Designing a minibinder against a ced-10-like Ras-related protein

A phenylalanine sits on a strand at this site, with a valine-bearing loop just before it and a hydrophobic patch of helix nearby. It belongs to Ras-related protein ced-10-like isoform X1, from Protostomia, and the sequence used here may be just one domain of that protein.

The target sequence: MKFVIVGDSGVGKTPLLTTFIEGVFPLEYVPTVFDIKSTEVTVKGQKVKLYLHDTTGLSDYEAVRVIAYPETDCFLLCFSLCNKESLASVQNKWYPEIRQHCPNAPIILVGTMLDIRQDTSKQKDPSNIVSSSEGEKTRKSLKAVKYVECSALTQEGLKEVFEKAVKTCLSKK

The starting binder, 73 residues long: QESALEFFRRMKREGRAREGKAAMQRMLISLAEGNDFEERDENGSMRMNAKDALANLRGLSRLATQIAEVLNQ

Modelled complex:
Amino acid sequence: MKFVIVGDSGVGKTPLLTTFIEGVFPLEYVPTVFDIKSTEVTVKGQKVKLYLHDTTGLSDYEAVRVIAYPETDCFLLCFSLCNKESLASVQNKWYPEIRQHCPNAPIILVGTMLDIRQDTSKQKDPSNIVSSSEGEKTRKSLKAVKYVECSALTQEGLKEVFEKAVKTCLSKK
Amino acid sequence: QESALEFFRRMKREGRAREGKAAMQRMLISLAEGNDFEERDENGSMRMNAKDALANLRGLSRLATQIAEVLNQ
Repeated sequence: MKFVIVGDSGVGKTPLLTTFIEGVFPLEYVPTVFDIKSTEVTVKGQKVKLYLHDTTGLSDYEAVRVIAYPETDCFLLCFSLCNKESLASVQNKWYPEIRQHCPNAPIILVGTMLDIRQDTSKQKDPSNIVSSSEGEKTRKSLKAVKYVECSALTQEGLKEVFEKAVKTCLSKK
Repeated sequence: QESALEFFRRMKREGRAREGKAAMQRMLISLAEGNDFEERDENGSMRMNAKDALANLRGLSRLATQIAEVLNQ
């Protein structure tokens, strides 16, 4: 089962994958251009091998990203709950790019950095916070299968992202 | 004179998986930019033609997955 994670640089794609696989939040930021990690999960009593493709969100690197796109079973389309611009990029950049290359692959919409939305003392700009209703409205607009909010730091919602994606792929023919 | 997969399998057997992951990233960046890629060490070499690789993105994507799987074993 092949998952590709996409979204603006800085929304926390690599920490999300690393924390899910390794169980701990990474202490150092390391820019990722292209990486593939694998893990095994059990969903509905079924063991599933996951190939998790991590891609850069930098505009200049579309040609590298599209190497990851063939035969994708599910996209994890990420934005930050602390950055309305990253949500706008989902509609204006990432969704069109995904559909240009993979017109039928299911999409799970993922709002990251839930811990910051939950703690007003960590918010640099409260007006830049994305509400759950704004995320769900975007899910409907894109016809994404699910919308999940998570924090790689606290791990809230983290397993749900991958469980929803796996269940989506298993319910398909 | 090794295929890309043979080259990376050998790097894994030689205990050089971390170096191999870096080389895989350099290869994919170079090919995506339209530049042929060549890597050589004391035990062999590999070469990838960018035009041929980009003409078969499905094949290139599968190769990248195979290489990553080998290096992560």

Every verdict on binding rests on a predicted interface, so structures and outcomes alike are computed, not measured.

The binder's second helix lies against target Val33, Phe34, Ala63, Val64 and Ile67. Its fourth helix also meets target Ile67 and stretches across Pro70, Glu71, Tyr51 and Ile36. Each variant is compared with the parent sequence, meaning the best design so far, and its mutations carry forward only if it outperforms that parent.

What do Ser61Leu and Thr65Met do to the fourth helix? They make the binder underperform badly in silico, with no reliable placement on the target. In the parent, Ser61 hydrogen-bonds to target Lys2 and the Ile67 backbone, while Thr65 rests against target Tyr51. Leucine has no hydroxyl to make those bonds and needs more room, a plausible cause, though methionine may contribute.

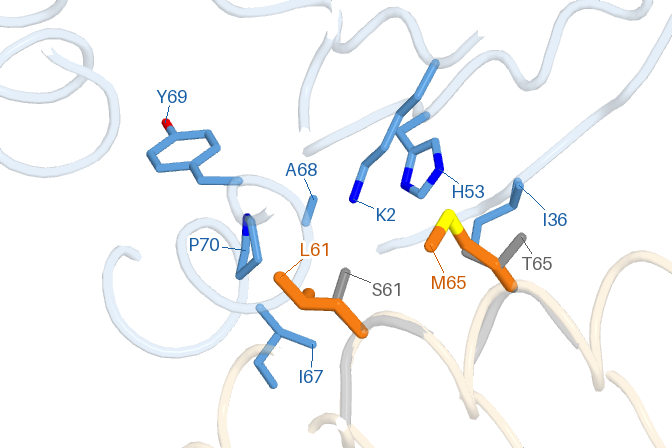
Ser61Leu and Thr65Met overlaid on the parent's pose near target Lys2, His53 and Ile67, with old side chains gray, new ones orange and target residues blue. Here and below, any dashes link polar atoms that lie close in one sampled model; the text counts only contacts that most of the models share.

How do Ile29Val and Ala32Leu fare on the second helix? This variant underperforms by a wide margin, and its position on the target is uncertain. The parent's Ile29 covers target Val33, and Ala32 fits against target Ala63 and Val64. Valine shortens one contact while leucine may crowd the other.

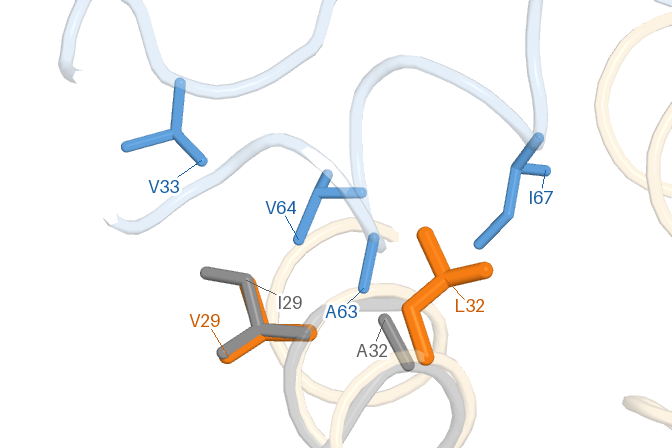
Ile29Val and Ala32Leu overlaid on the parent's pose beside target Val33, Ala63 and Val64.

What about Arg58Asn with Ala64Leu? The pair underperforms in silico. Arg58 lies along target Glu71, whereas the shorter asparagine only grazes Pro70. Leu64 reaches target Phe34, where alanine merely brushed Ile36, but binder Lys21 ends up near target Lys37. Repulsion between those positive charges may offset the added hydrophobic contact.

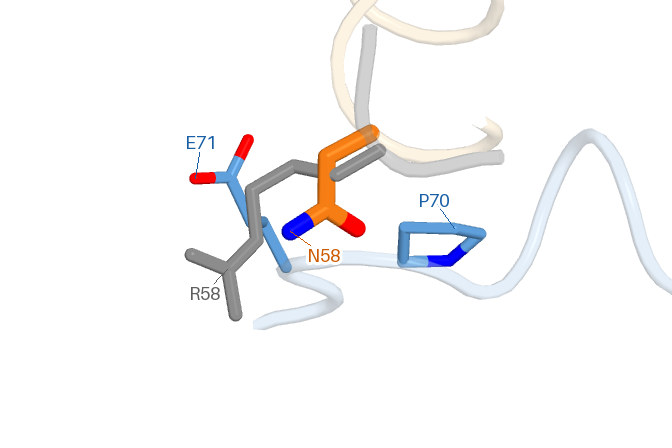
Arg58Asn with target Pro70 and Glu71.

How does the binder respond to Gln25Arg, Leu57Lys and Asn72Gln? It underperforms the parent sequence. Arg25 gains a salt bridge to target Asp35 and a bond to the Phe34 backbone, and Gln72 bonds to target Ser38 instead of the Ile36 backbone. However, Lys57 gives up leucine's hold on target Ile67, and binder Leu28 loses that residue too. The new polar contacts apparently cannot repay the lost hydrophobic ones.

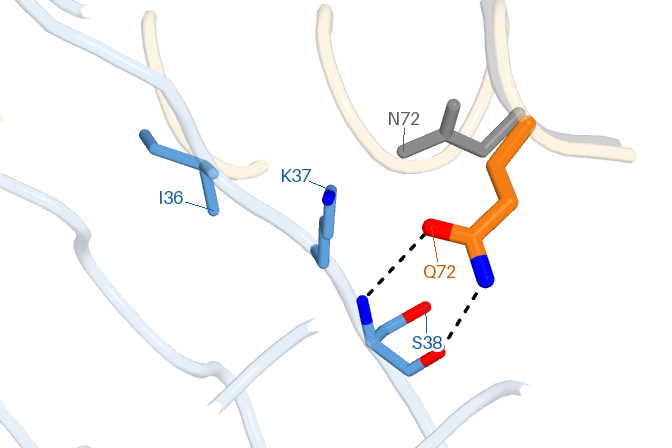
Asn72Gln with target Ile36, Lys37 and Ser38.

What comes of combining Arg62Gln, Ala64Leu and Ala68Thr? In silico, the combination underperforms severely. Neutral Gln62 loses arginine's salt bridge to target Glu71. Leu64 again meets target Phe34, and Thr68 keeps alanine's contact with target Ile36. Elsewhere, binder Leu28 leaves target Ile67, Glu69 loses its bridge to target Lys49, and Asn72 loses its backbone bond, suggesting a disturbance across the interface.

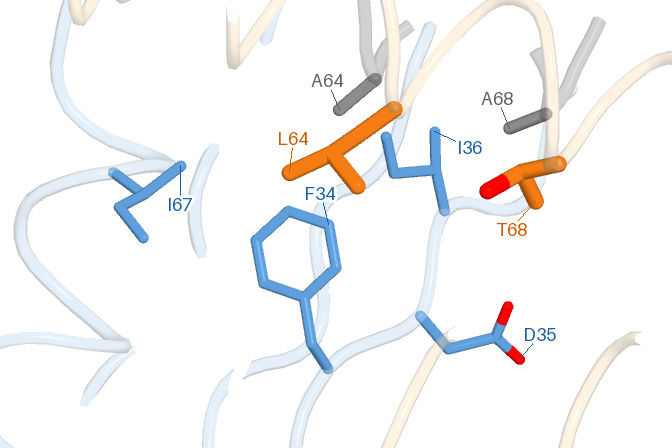
Ala64Leu and Ala68Thr with target Phe34, Ile36 and Ile67.

Where do Arg62Leu and Thr65Val leave the design? It underperforms the parent. Val65 rests against target Tyr51 as threonine did, but Leu62 makes no lasting contact, and the salt bridges to target Glu71 and Lys49 both disappear. Both replacements of Arg62 accompany a decline, which suggests its charge is useful, although neither is tested alone.

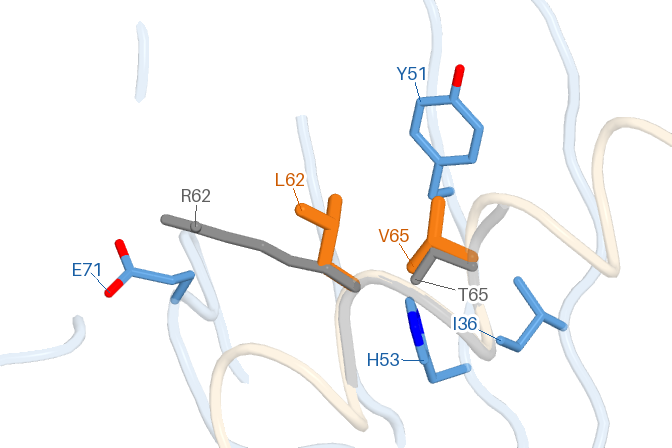
Arg62Leu and Thr65Val with target Tyr51, His53 and Glu71.

And Arg58Lys together with Asn72Glu? This variant outperforms in silico and becomes the parent sequence. Glu72 trades asparagine's bond to the target Ile36 backbone for bonds to the backbone and side chain of Ser38, and lies against Lys37, whose charge complements its own. Binder Lys21 now bridges to target Asp35 and bonds to the Ile36 backbone. These gains seem to outweigh two losses: Lys58 leaves target Glu71 and only brushes Pro70, and binder Glu69 parts from target Lys49.

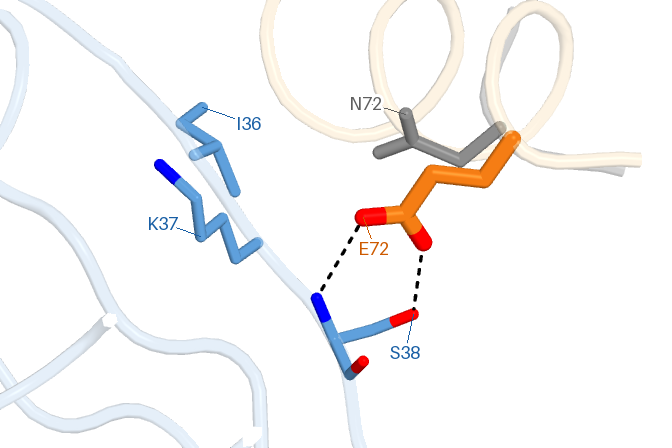
Asn72Glu with target Ile36, Lys37 and Ser38.

What happens with Ala32Leu, Leu57Ile and Lys58Asn? The trio underperforms heavily, and the model cannot place the binder with confidence. The parent's Leu57 spans target Val66, Ile67 and Pro70, a fit that isoleucine's different branching could upset, while Lys58 has little contact to lose. Ala32Leu has now appeared in two unplaceable variants, hinting at limited room beside target Ala63 and Val64.

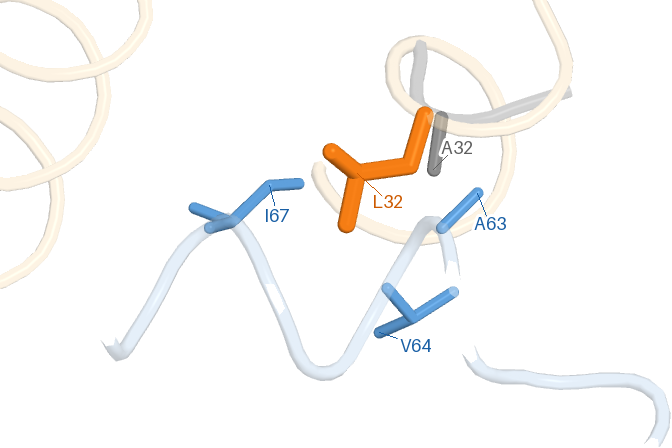
Ala32Leu overlaid on the parent's pose beside target Ala63, Val64 and Ile67.

How do two ring side chains, from Leu28Tyr and Lys58His, compare? They underperform in silico. Tyr28 keeps leucine's contacts with target Phe34 and Ile67, His58 sits more firmly against target Pro70, and binder Ala64 picks up target Phe34. The contacts do not explain the decline.

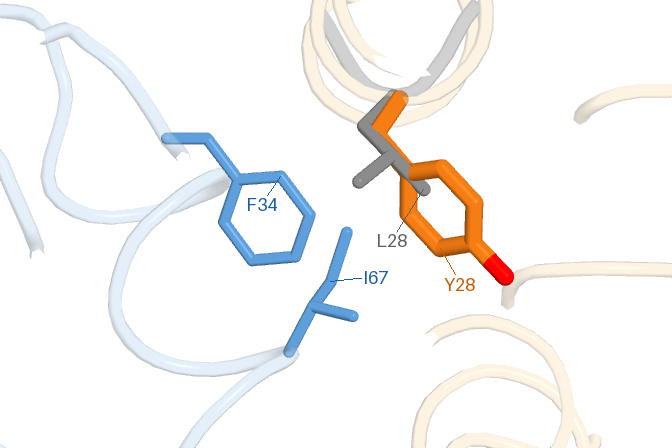
Leu28Tyr with target Phe34 and Ile67.

What is the effect of Gln25Met and Ile29Val? The binder underperforms drastically, with no dependable docking arrangement. In the parent, Gln25 hydrogen-bonds to the backbone of target Phe34, and Ile29 touches target Val33 and Val64. Methionine cannot replace that bond, and valine has less reach. Both variants carrying Ile29Val fare badly, but each has a second mutation.

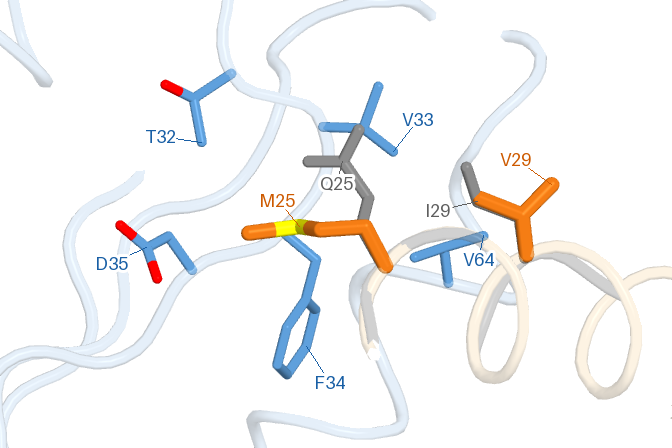
Gln25Met and Ile29Val overlaid on the parent's pose near target Val33, Phe34 and Val64.

What follows from Leu28Asp and Ile29Arg? The variant underperforms by a long way, and its binding mode is unresolved. The original side chains together cover target Val33, Phe34, Val64 and Ile67. Burying charges against that nonpolar surface would mean stripping away their water with little in return, a likely explanation.

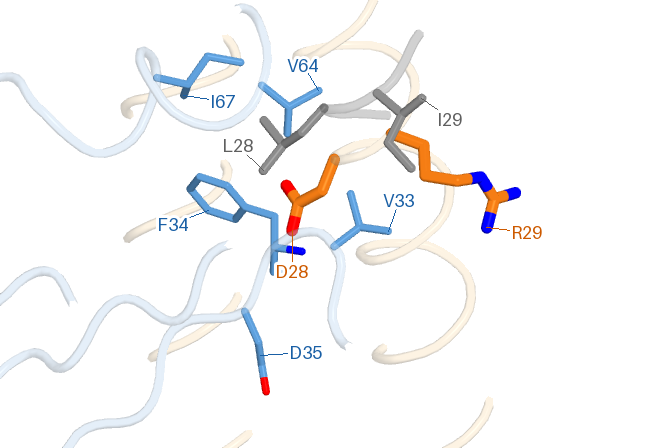
Leu28Asp and Ile29Arg overlaid on the parent's pose near target Val33, Phe34, Val64 and Ile67.

How about Leu28Gly, Leu57Phe and Ala68Arg? Together they underperform sharply in silico, leaving no trustworthy model of the complex. Glycine removes the side chain that meets target Phe34 and Ile67, and it tends to weaken helices. Phenylalanine adds bulk by target Ile67 and Pro70, and arginine puts a long, charged group where alanine meets target Ile36. Any of these could be responsible.

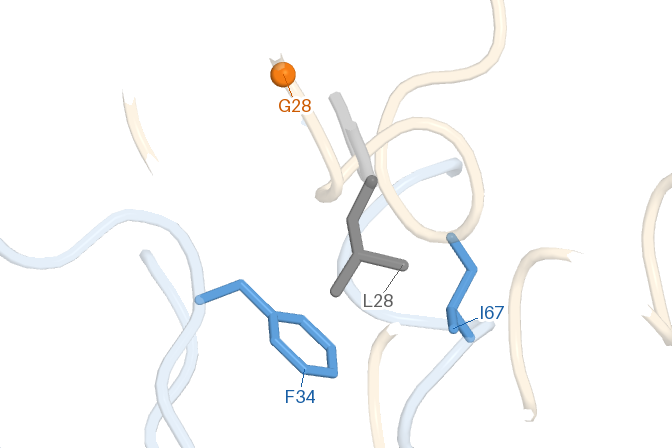
Leu28Gly overlaid on the parent's pose beside target Phe34 and Ile67.

What do Ala32Val and Glu72Gln bring? This pair underperforms the parent sequence. Val32 keeps alanine's contacts and adds target Ile67, and binder Glu69 recovers its bridge to target Lys49. But neutral Gln72 loses target Lys37 and the Ser38 side chain, keeping only the backbone bond, while binder Lys21 lets go of the target Ile36 backbone. The thinner polar network may be the cost, though valine could also be a tight fit.

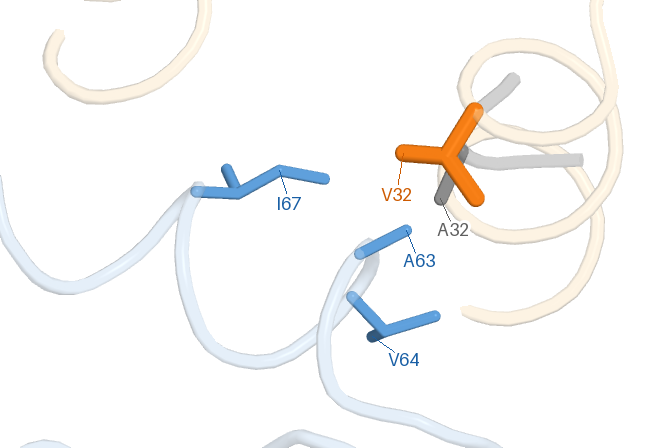
Ala32Val with target Ala63, Val64 and Ile67.

How does Ala23Leu with Thr65Ile turn out? It outperforms in silico, and both mutations carry forward. Binder position 23 makes no steady contact before or after. Ile65 keeps threonine's contact with target Tyr51 and extends to His53. Wider nonpolar coverage of those rings is the likelier explanation, although an indirect effect of Leu23 remains possible.

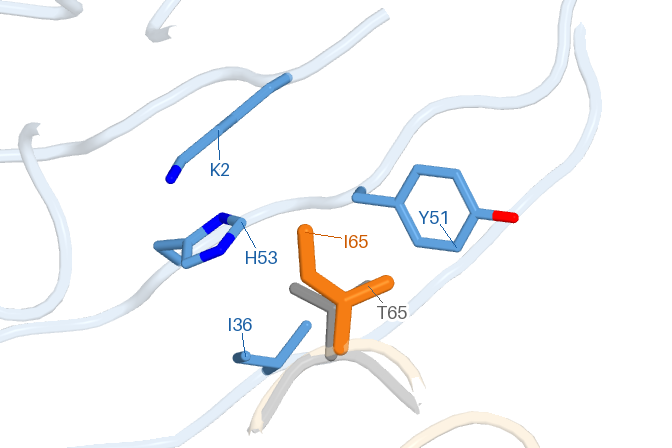
Thr65Ile with target Lys2, Ile36, Tyr51 and His53.

What results from Ala22Arg, Gln25Glu and Glu69Asp? The variant outperforms its parent, so all three are kept. Arg22, like alanine, stays clear of the target. Glu25 preserves the bonds glutamine makes in this parent to the backbone of target Val33 and Phe34. Asp69 retains glutamate's bond to target Tyr51 and restores the salt bridge to Lys49. That bridge may help, but no mutation is isolated here.

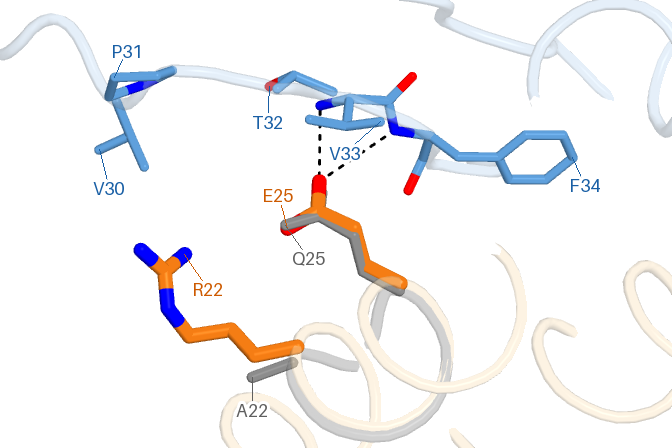
Gln25Glu and Ala22Arg with target Thr32, Val33 and Phe34.

That variant is the best overall. It carries Ala22Arg, Ala23Leu, Gln25Glu, Arg58Lys, Thr65Ile, Glu69Asp and Asn72Glu, and it far outperforms the starting binder in silico, with a confidently predicted interface.

The final sequence: QESALEFFRRMKREGRAREGKRLMERMLISLAEGNDFEERDENGSMRMNAKDALANLKGLSRLAIQIADVLEQ

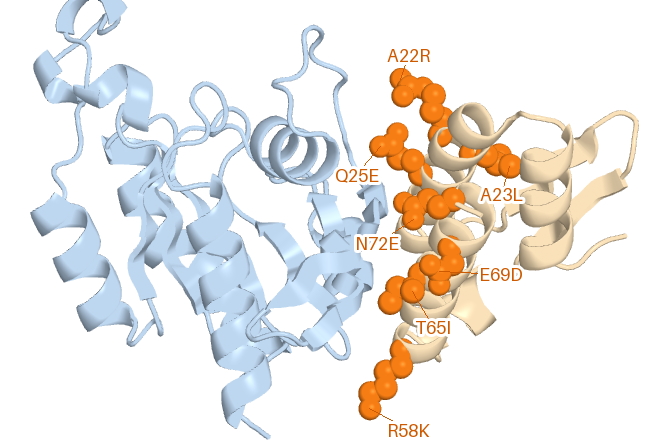
The final complex, with the target pale blue, the binder pale orange and side chains that differ from the start as orange spheres.

For this target, the predictions favor a closely fitted hydrophobic center. Binder Leu28, Ile29, Leu57 and Leu60 cover the patch around target Val33, Phe34, Val64 and Ile67. Small alanines suit binder positions 32 and 68, a small hydroxyl-bearing serine suits 61, and isoleucine at 65 spans target Tyr51 and His53.

Around that center, they favor matched polar partners: binder Lys21 with target Asp35, Arg62 with target Glu71, Asp69 with target Lys49 and Tyr51, and Glu72 with target Ser38. Binder position 25 appears to want a hydrogen-bond acceptor for the backbone of target Val33 and Phe34.

With the caveat that mutations always came in groups, the predictions argue against charges at binder positions 28, 29 and 57, shortening Ile29, removing the charge at 62, and adding bulk at 32, 61, 64 or 68. An extra contact is no guarantee of better predicted binding, especially when it comes with the loss of target Ile67 or an existing salt bridge.